The starting design is an antibody Fv set against a largely helical surface of a histidine kinase from Gammaproteobacteria.

Target: MSEHQHIDHDALAELRDVMEDEFVILVNTFLQDADDRLEQLRAGAASEDAEEVRKMAHSFKGSCINIGAPELAERCRTAEQRGRYGDLSDIHDCISAIEAELGAVRQELAHFRDG

Starting design: VH: DVQLQESGPSLVKPSQTLSLTCSVTGDSVTSRAWSWIRKFPGNRLEYMGYVLRDGRTSYNPSLKSRISITRDTSKNQYYLDLNSVTTEDTATYYCANFLHDYWGQGTLVTVSA VL: DIVLTQSPATLSVTPGNSVSLSCRASQSWSSIMHWYQQKSHESPRLLIKYTSKLLSGIPSRFSGSGSGTDFTLSINSVETEDFGMYFCQQTTGFLMTFGGGTKLEIK

Structure prediction before any mutation:
Amino acid sequence: MSEHQHIDHDALAELRDVMEDEFVILVNTFLQDADDRLEQLRAGAASEDAEEVRKMAHSFKGSCINIGAPELAERCRTAEQRGRYGDLSDIHDCISAIEAELGAVRQELAHFRDG
Amino acid sequence: DVQLQESGPSLVKPSQTLSLTCSVTGDSVTSRAWSWIRKFPGNRLEYMGYVLRDGRTSYNPSLKSRISITRDTSKNQYYLDLNSVTTEDTATYYCANFLHDYWGQGTLVTVSA
Amino acid sequence: DIVLTQSPATLSVTPGNSVSLSCRASQSWSSIMHWYQQKSHESPRLLIKYTSKLLSGIPSRFSGSGSGTDFTLSINSVETEDFGMYFCQQTTGFLMTFGGGTKLEIK
Repeated sequence: MSEHQHIDHDALAELRDVMEDEFVILVNTFLQDADDRLEQLRAGAASEDAEEVRKMAHSFKGSCINIGAPELAERCRTAEQRGRYGDLSDIHDCISAIEAELGAVRQELAHFRDG
Repeated sequence: DVQLQESGPSLVKPSQTLSLTCSVTGDSVTSRAWSWIRKFPGNRLEYMGYVLRDGRTSYNPSLKSRISITRDTSKNQYYLDLNSVTTEDTATYYCANFLHDYWGQGTLVTVSA
Repeated sequence: DIVLTQSPATLSVTPGNSVSLSCRASQSWSSIMHWYQQKSHESPRLLIKYTSKLLSGIPSRFSGSGSGTDFTLSINSVETEDFGMYFCQQTTGFLMTFGGGTKLEIK
């Protein structure tokens, strides 16, 4: 399949080294936060609240950059842009793309957490 | 039972290099990431940087080019060098591990002519 | 980058009463916040990691909570030994940021 960088392997390896036993907590916290933010994005989209979509997508993007998930961050930036310009016509497609990439990120983070 | 102790001069003149040593006991200096943190008059804390287990370093951007953190595995010590100091570098300097579970007792360094 | 704003700067309390100390992050990048206590002439002491995880040896009257941009350190029934400075801290990547601190003092 096409090669796609879901996570920054070098950054995560360094983070795992310095966090010692606490790396598991860091990964689990990110994944729980991500699930919560995805639900908030869905709620904002359902209520057609462009500012709420913008705020949640912006926050989610920052979290993704922090953990080293560049493609997920980019998909969050797309949703943020839709909220910023008040054009939610394709927002459910944006959210579906975020959800799909979060699934791939979850699998790769689980490998780093467990191995 | 990890213990950290800072040592070095308590007075440094402006434009000189501030050099401090952290002595580590109860653990190897290569077994953890180690950091330097300072507290200014007025109680503001500033993270300065750290050295990783493999010897790589990361520094606070505000200290960029002025800071160097190194270590000596044979003495079980790591070091802070801060170049071109000014009176605004007057602070209590602490060594600590990256996770901040262990701290040295701190050493006050005054930068004054 | 993240700025951490602690409020109030000084909190006066009578021992036995409960207090909450606030730390607000400028951006909602993480639900993770760490809390430190520093008494006069002592090194900082880590109290709480990961927003709500109390370190071993820290009295159970301390607790932490929060998410998004708003985080709280709570002290139930303040004791005289609790007076001092309290700092919040967040790590973004490898950059560590401390709040400006709250001084807890006797009323």

Numbering runs sequentially along each chain. Antibody residues are marked VH or VL, and unmarked residues belong to the target. VH covers the acidic stretch from E14 to E22, including the hydrophobic V18 and M19. VL shares that patch and extends across I25, T29 and D33 to S59, G62 and N66. All structures and binding outcomes here are computational estimates, and none has been measured. Each candidate is compared with the parent, the best design so far.

## Candidate 1: CDR-H3

What does VH L99P do?

Prediction: It greatly impairs binding, and the parent stays. The leucine lies against M19, E20 and E22. Proline may distort the loop, but the pose is too uncertain to assign new contacts.

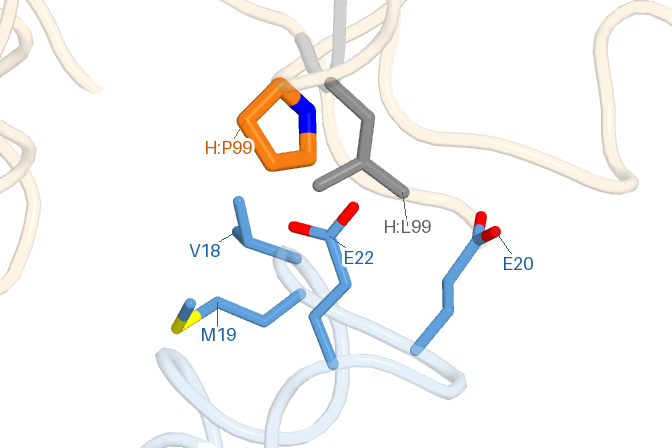
VH L99P near target V18, M19, E20 and E22, with the old side chain gray, the new one orange and target residues blue. Here and below, any dashes link polar atoms that lie close in one sampled model; the discussion ignores those that don't recur across predictions.

## Candidate 2: CDR-H2

How does VH L52H fare?

Prediction: It is a better predicted binder and becomes the parent. Leucine only rests against E14. Histidine keeps that contact, adds a hydrogen bond to it and reaches V18. A polar ring plausibly suits this boundary between acidic and hydrophobic surface.

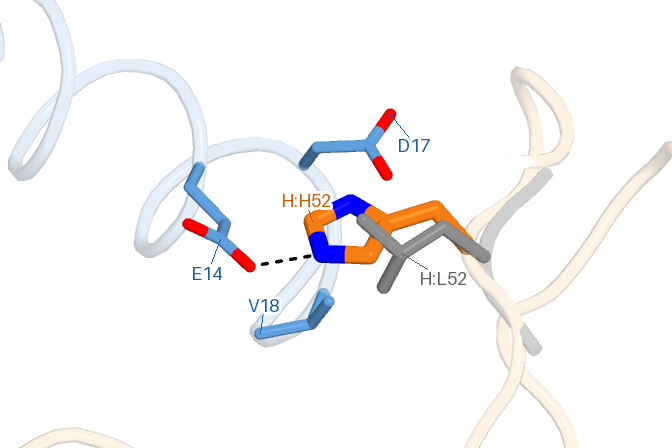
VH L52H with target E14, D17 and V18.

## Candidate 3: CDR-L1

What follows from VL W29Y?

Prediction: Binding is predicted to improve, so the replacement is kept. Tryptophan sits on G62, whereas tyrosine covers both S59 and G62 and bonds to R37 through its backbone. VL S28 loses a backbone hydrogen bond to S59, but the smaller ring may fit this helix face better.

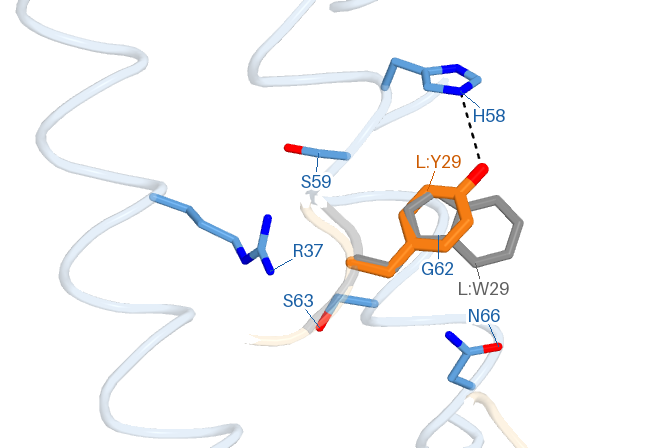
VL W29Y with target R37, S59 and G62.

## Candidate 4: CDR-L1

Does VL I32L change anything?

Prediction: It is predicted to bind more weakly and is dropped. Both isomers pack against T29, so the contacts do not explain the loss.

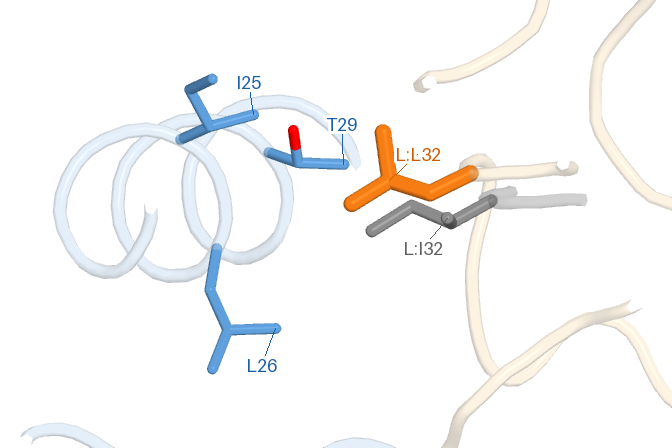
VL I32L with target I25, L26 and T29.

## Candidate 5: CDR-H1 and CDR-H2

What about VH A33S + T57A?

Prediction: The pair is predicted to be helpful and is carried forward. Serine touches V18 as alanine did, and VH position 57 has no lasting contact with either side chain. Nearby, VH Y50 gains a hydrogen bond to E14, while VH H52 shifts toward D17, losing its E14 bond and V18 contact. Neither replacement can be credited alone.

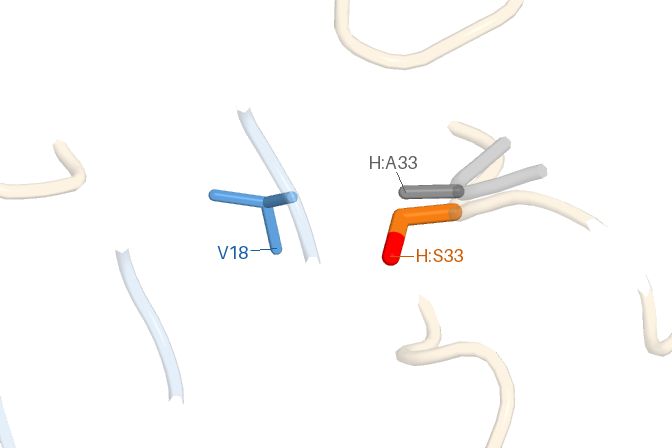
VH A33S with target V18.

## Candidate 6: CDR-H2 and CDR-L3

How does VH H52G + VH R53K + VL G93K compare?

Prediction: It is a far poorer predicted binder, and the parent stands. VH H52 contacts E14 and D17, and VH R53 bonds to the D17 backbone; neither successor holds the target. VH R56 also loses its salt bridge to E14. The new VL lysine meets N66, where glycine only brushed. The loosened grip of CDR-H2 is a likely cause.

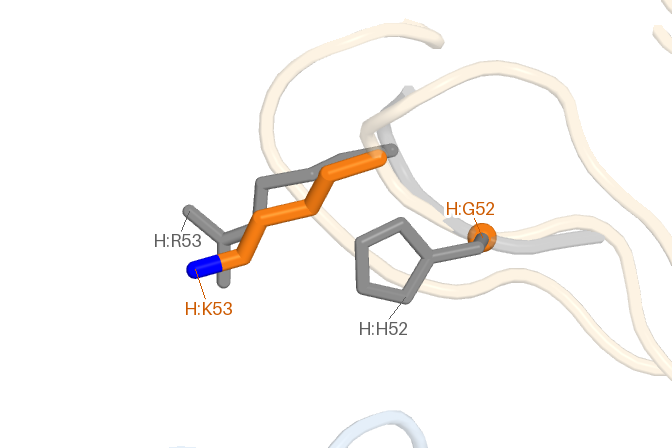
VH H52G + R53K, with the old binder overlaid on the new pose and no target residue close enough to draw.

## Candidate 7: CDR-H2, CDR-L1 and CDR-L3

What happens with VH Y50F + VL Y29V + VL T92A?

Prediction: The set is predicted to be very harmful and is discarded. Phenylalanine keeps the V18 contact but lacks the hydroxyl that bonds to E14. Valine gives up the tyrosine's contacts with R37, S59 and G62. Alanine, like threonine, only grazes N66. Either lost tyrosine could matter.

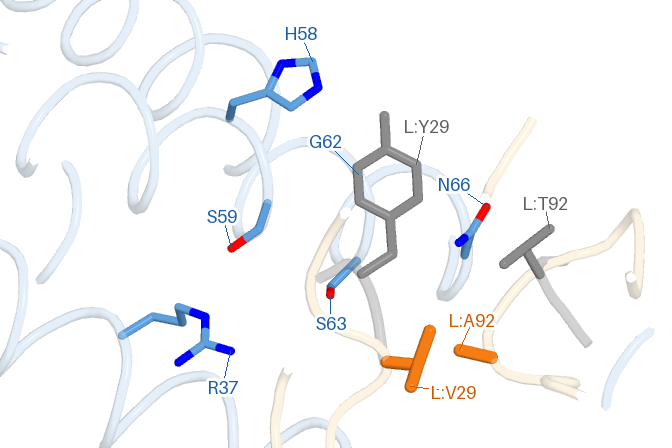
VL Y29V + T92A with target R37, S59, G62 and N66.

## Candidate 8: CDR-H3 and CDR-L3

What is the effect of VH L99N + VL T92S + VL F94K?

Prediction: It is predicted to bind much more weakly, leaving the parent in place. Asparagine trades some of leucine's packing for a hydrogen bond to the M19 backbone, and serine bonds to N66. Lysine forms a salt bridge with E14 but abandons phenylalanine's contacts with L15 and V18. Uncovering that hydrophobic patch may cost more than the polar bonds return.

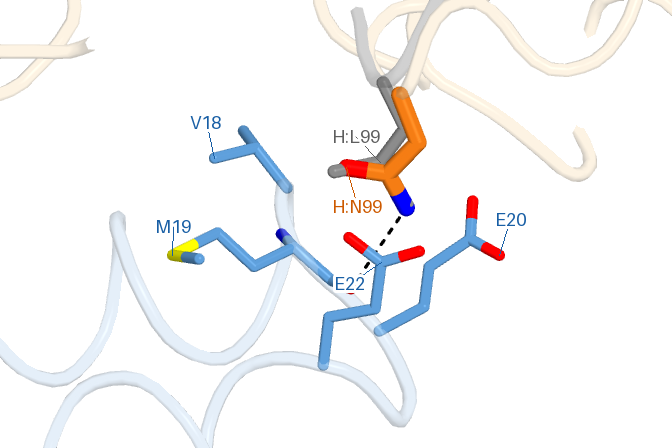
VH L99N with target V18, M19, E20 and E22.

## Candidate 9: CDR-L3

What does VL T92N do?

Prediction: It is predicted to be harmless, with no clear gain, and is not kept. Asparagine turns a glancing contact with N66 into packing and a hydrogen bond. That bond may simply replace one with water.

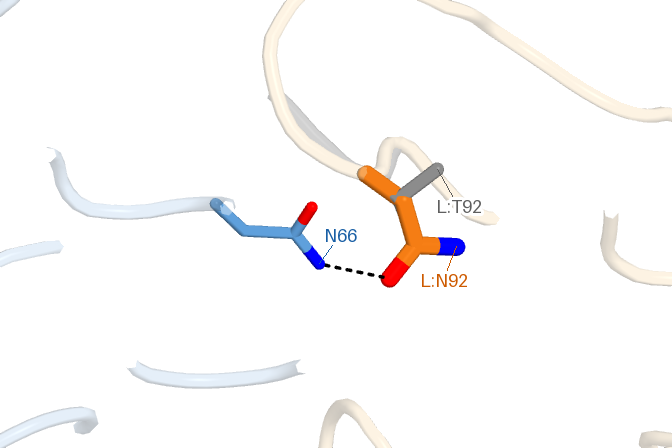
VL T92N with target N66.

## Candidate 10: CDR-H3 and CDR-L1

How does VH L99N + VL S30T + VL I32L fare?

Prediction: It is predicted to bind more tightly and becomes the parent. Asparagine bonds to the M19 backbone and keeps leucine's contacts with M19 and E22. Where serine skimmed D33 and R37, threonine packs against T29 and F30 and hydrogen-bonds to D33 and S63. The VL leucine lies on I25 and L26, whereas isoleucine lay on T29.

Threonine's methyl and hydroxyl suit this mixed surface, though its contribution is not isolated. VL I32L was unfavorable alone, so its effect may depend on its neighbors.

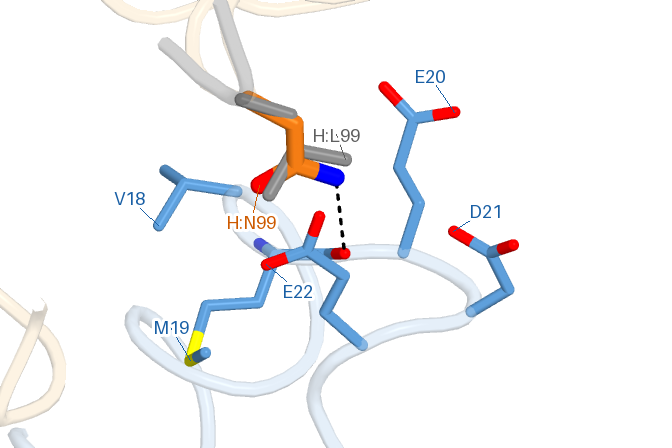
VH L99N with target M19, E20, D21 and E22.

## Candidate 11: CDR-H2

What follows from VH R53S?

Prediction: It severely impairs predicted binding and is dropped. Arginine lies along D17, forms a salt bridge with it and bonds to its backbone. Serine scarcely reaches D17, suggesting that length and positive charge matter here.

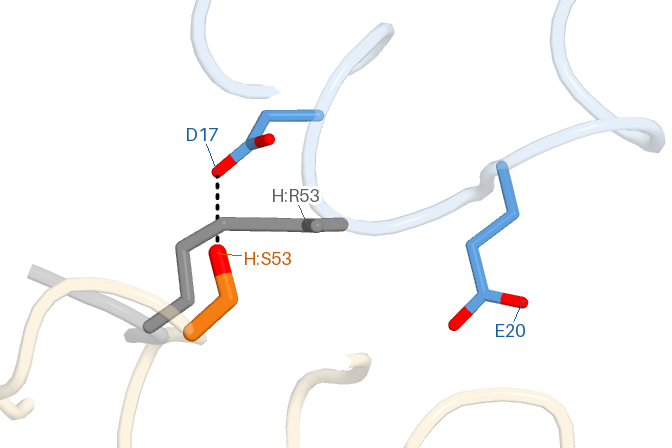
VH R53S with target D17 and E20.

## Candidate 12: CDR-L1 and CDR-L3

What about VL L32Y + G93F?

Prediction: This is a much poorer predicted binder, so the parent remains. Tyrosine contacts L26 and T29 in place of I25 and L26. Phenylalanine reaches I65, whereas glycine lay lightly near L15, M19 and L26. VL T30 loses T29 and VH F98 loses M19, suggesting that the added bulk disturbs the fit.

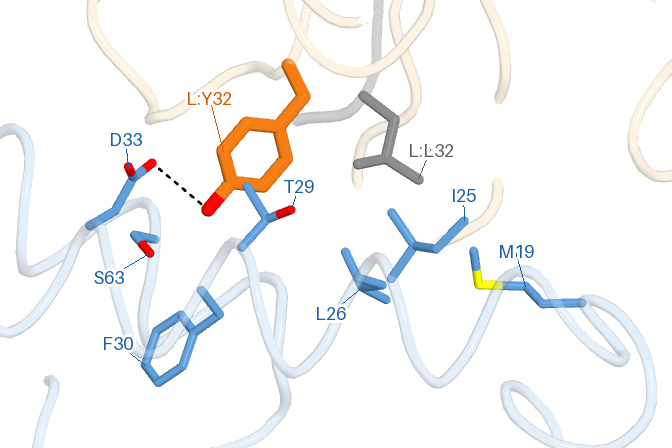
VL L32Y with target I25, L26, T29 and F30.

## Candidate 13: CDR-H1 and CDR-H2

How does VH R32H + S33R + Y50W compare?

Prediction: Binding is predicted to be far weaker, and none is kept. Histidine loses the salt bridge to E20. The new arginine supplies one and bonds to the V18 backbone, replacing serine's packing there. Tryptophan retains V18 but loses the E14 hydrogen bond. VH R53 also loses packing and a backbone bond at D17, so the larger side chains may be displacing CDR-H2.

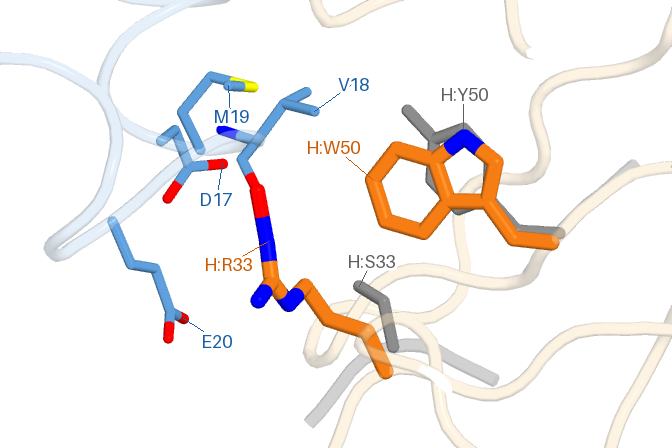
VH S33R + Y50W near target D17, V18, M19 and E20, with the old binder overlaid on the new pose.

## Candidate 14: CDR-H1 and CDR-L1

What happens with VH S31G + VL S31A?

Prediction: The pair is predicted to be very harmful and is set aside. The VH position has no stable contact before or after, and the VL position merely shifts a faint contact from T29 to D33. Elsewhere, VH N99 loses packing on M19 and VL H34 loses a hydrogen bond to E22, hinting at an indirect effect.

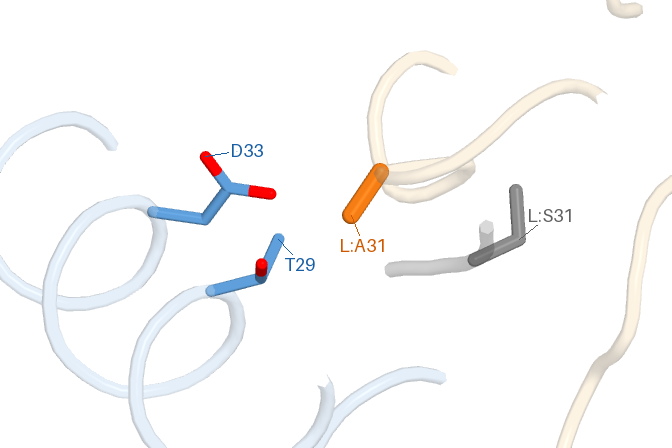
VL S31A with target T29 and D33.

## Candidate 15: CDR-H1

What does VH S31G do alone?

Prediction: Predicted binding is essentially unchanged, and the parent stays. Neither serine nor glycine engages the target. The previous loss therefore seems to come from VL S31A or from the pairing.

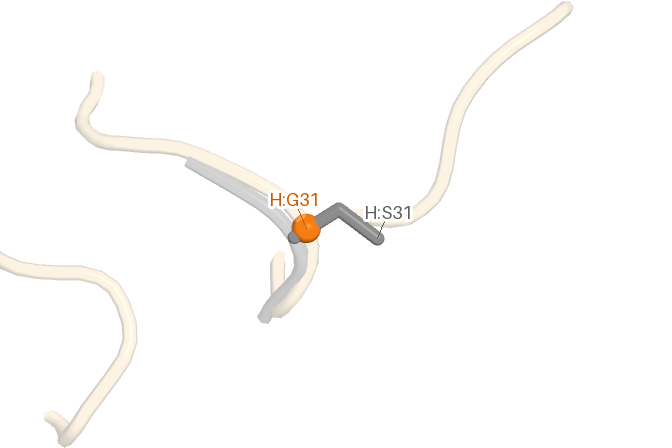
VH S31G, with no target residue close enough to draw.

## Candidate 16: CDR-H1 and CDR-L1

How does VH S31G + VL S31A + VL M33Y fare?

Prediction: The combination is predicted to improve binding, and all three are kept. VL A31 grazes T29 as serine did, and the other two positions make no lasting target contact before or after. Only VL M33Y separates this from candidate 14, so it accounts for the reversal in this background. It may support the loop from within, but the contacts do not show how.

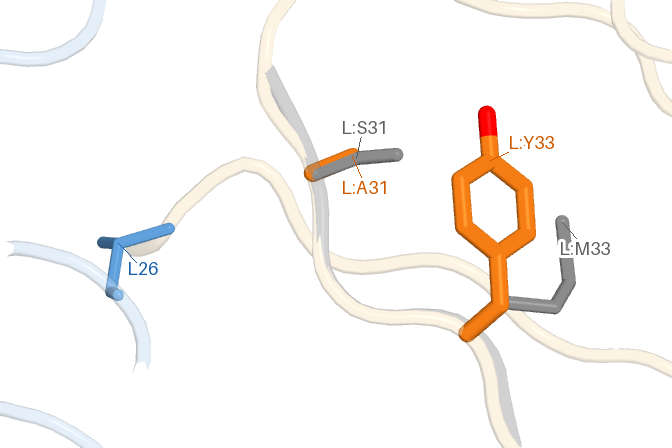
VL S31A + M33Y with target L26.

## What the target wants

Candidate 16 is the best design, a far better predicted binder than the start, with a confidently modelled interface. It carries VH S31G + A33S + L52H + T57A + L99N and VL W29Y + S30T + S31A + I32L + M33Y.

Final design: VH: DVQLQESGPSLVKPSQTLSLTCSVTGDSVTGRSWSWIRKFPGNRLEYMGYVHRDGRASYNPSLKSRISITRDTSKNQYYLDLNSVTTEDTATYYCANFNHDYWGQGTLVTVSA VL: DIVLTQSPATLSVTPGNSVSLSCRASQSYTALYHWYQQKSHESPRLLIKYTSKLLSGIPSRFSGSGSGTDFTLSINSVETEDFGMYFCQQTTGFLMTFGGGTKLEIK

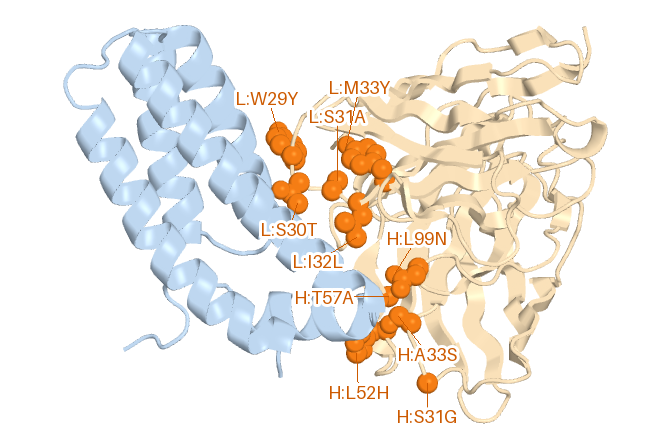
The final complex, with the target pale blue, the binder pale orange and side chains that differ from the start as orange spheres.

The predictions favor positive charges and hydrogen-bond donors along the acidic stretch. VH R53 and H52 meet D17, VH Y50 and R56 meet E14, VH R32 meets E20, and VL K49 and H34 meet E22. Support is clearest for arginine at VH 53 and histidine at VH 52, both backed by single replacements.

The hydrophobic L15, V18 and M19 are covered by VL F94 and VH F98, with VH N99 bonding to the M19 backbone. In CDR-L1, the predictions favor tyrosine at VL 29 over S59 and G62. They also favor, as part of a combination, threonine at VL 30 between D33 and S63 and leucine at VL 32 against I25 and L26.

Avoid proline at VH 99 and serine at VH 53. Combinations that enlarge VH 33 or VL 93, or remove the rings at VL 29 or VL 94, also fare badly, though individual blame is uncertain. An extra hydrogen bond to N66 brings no predicted gain, and VL S31A is favored only in the design that also carries VL M33Y.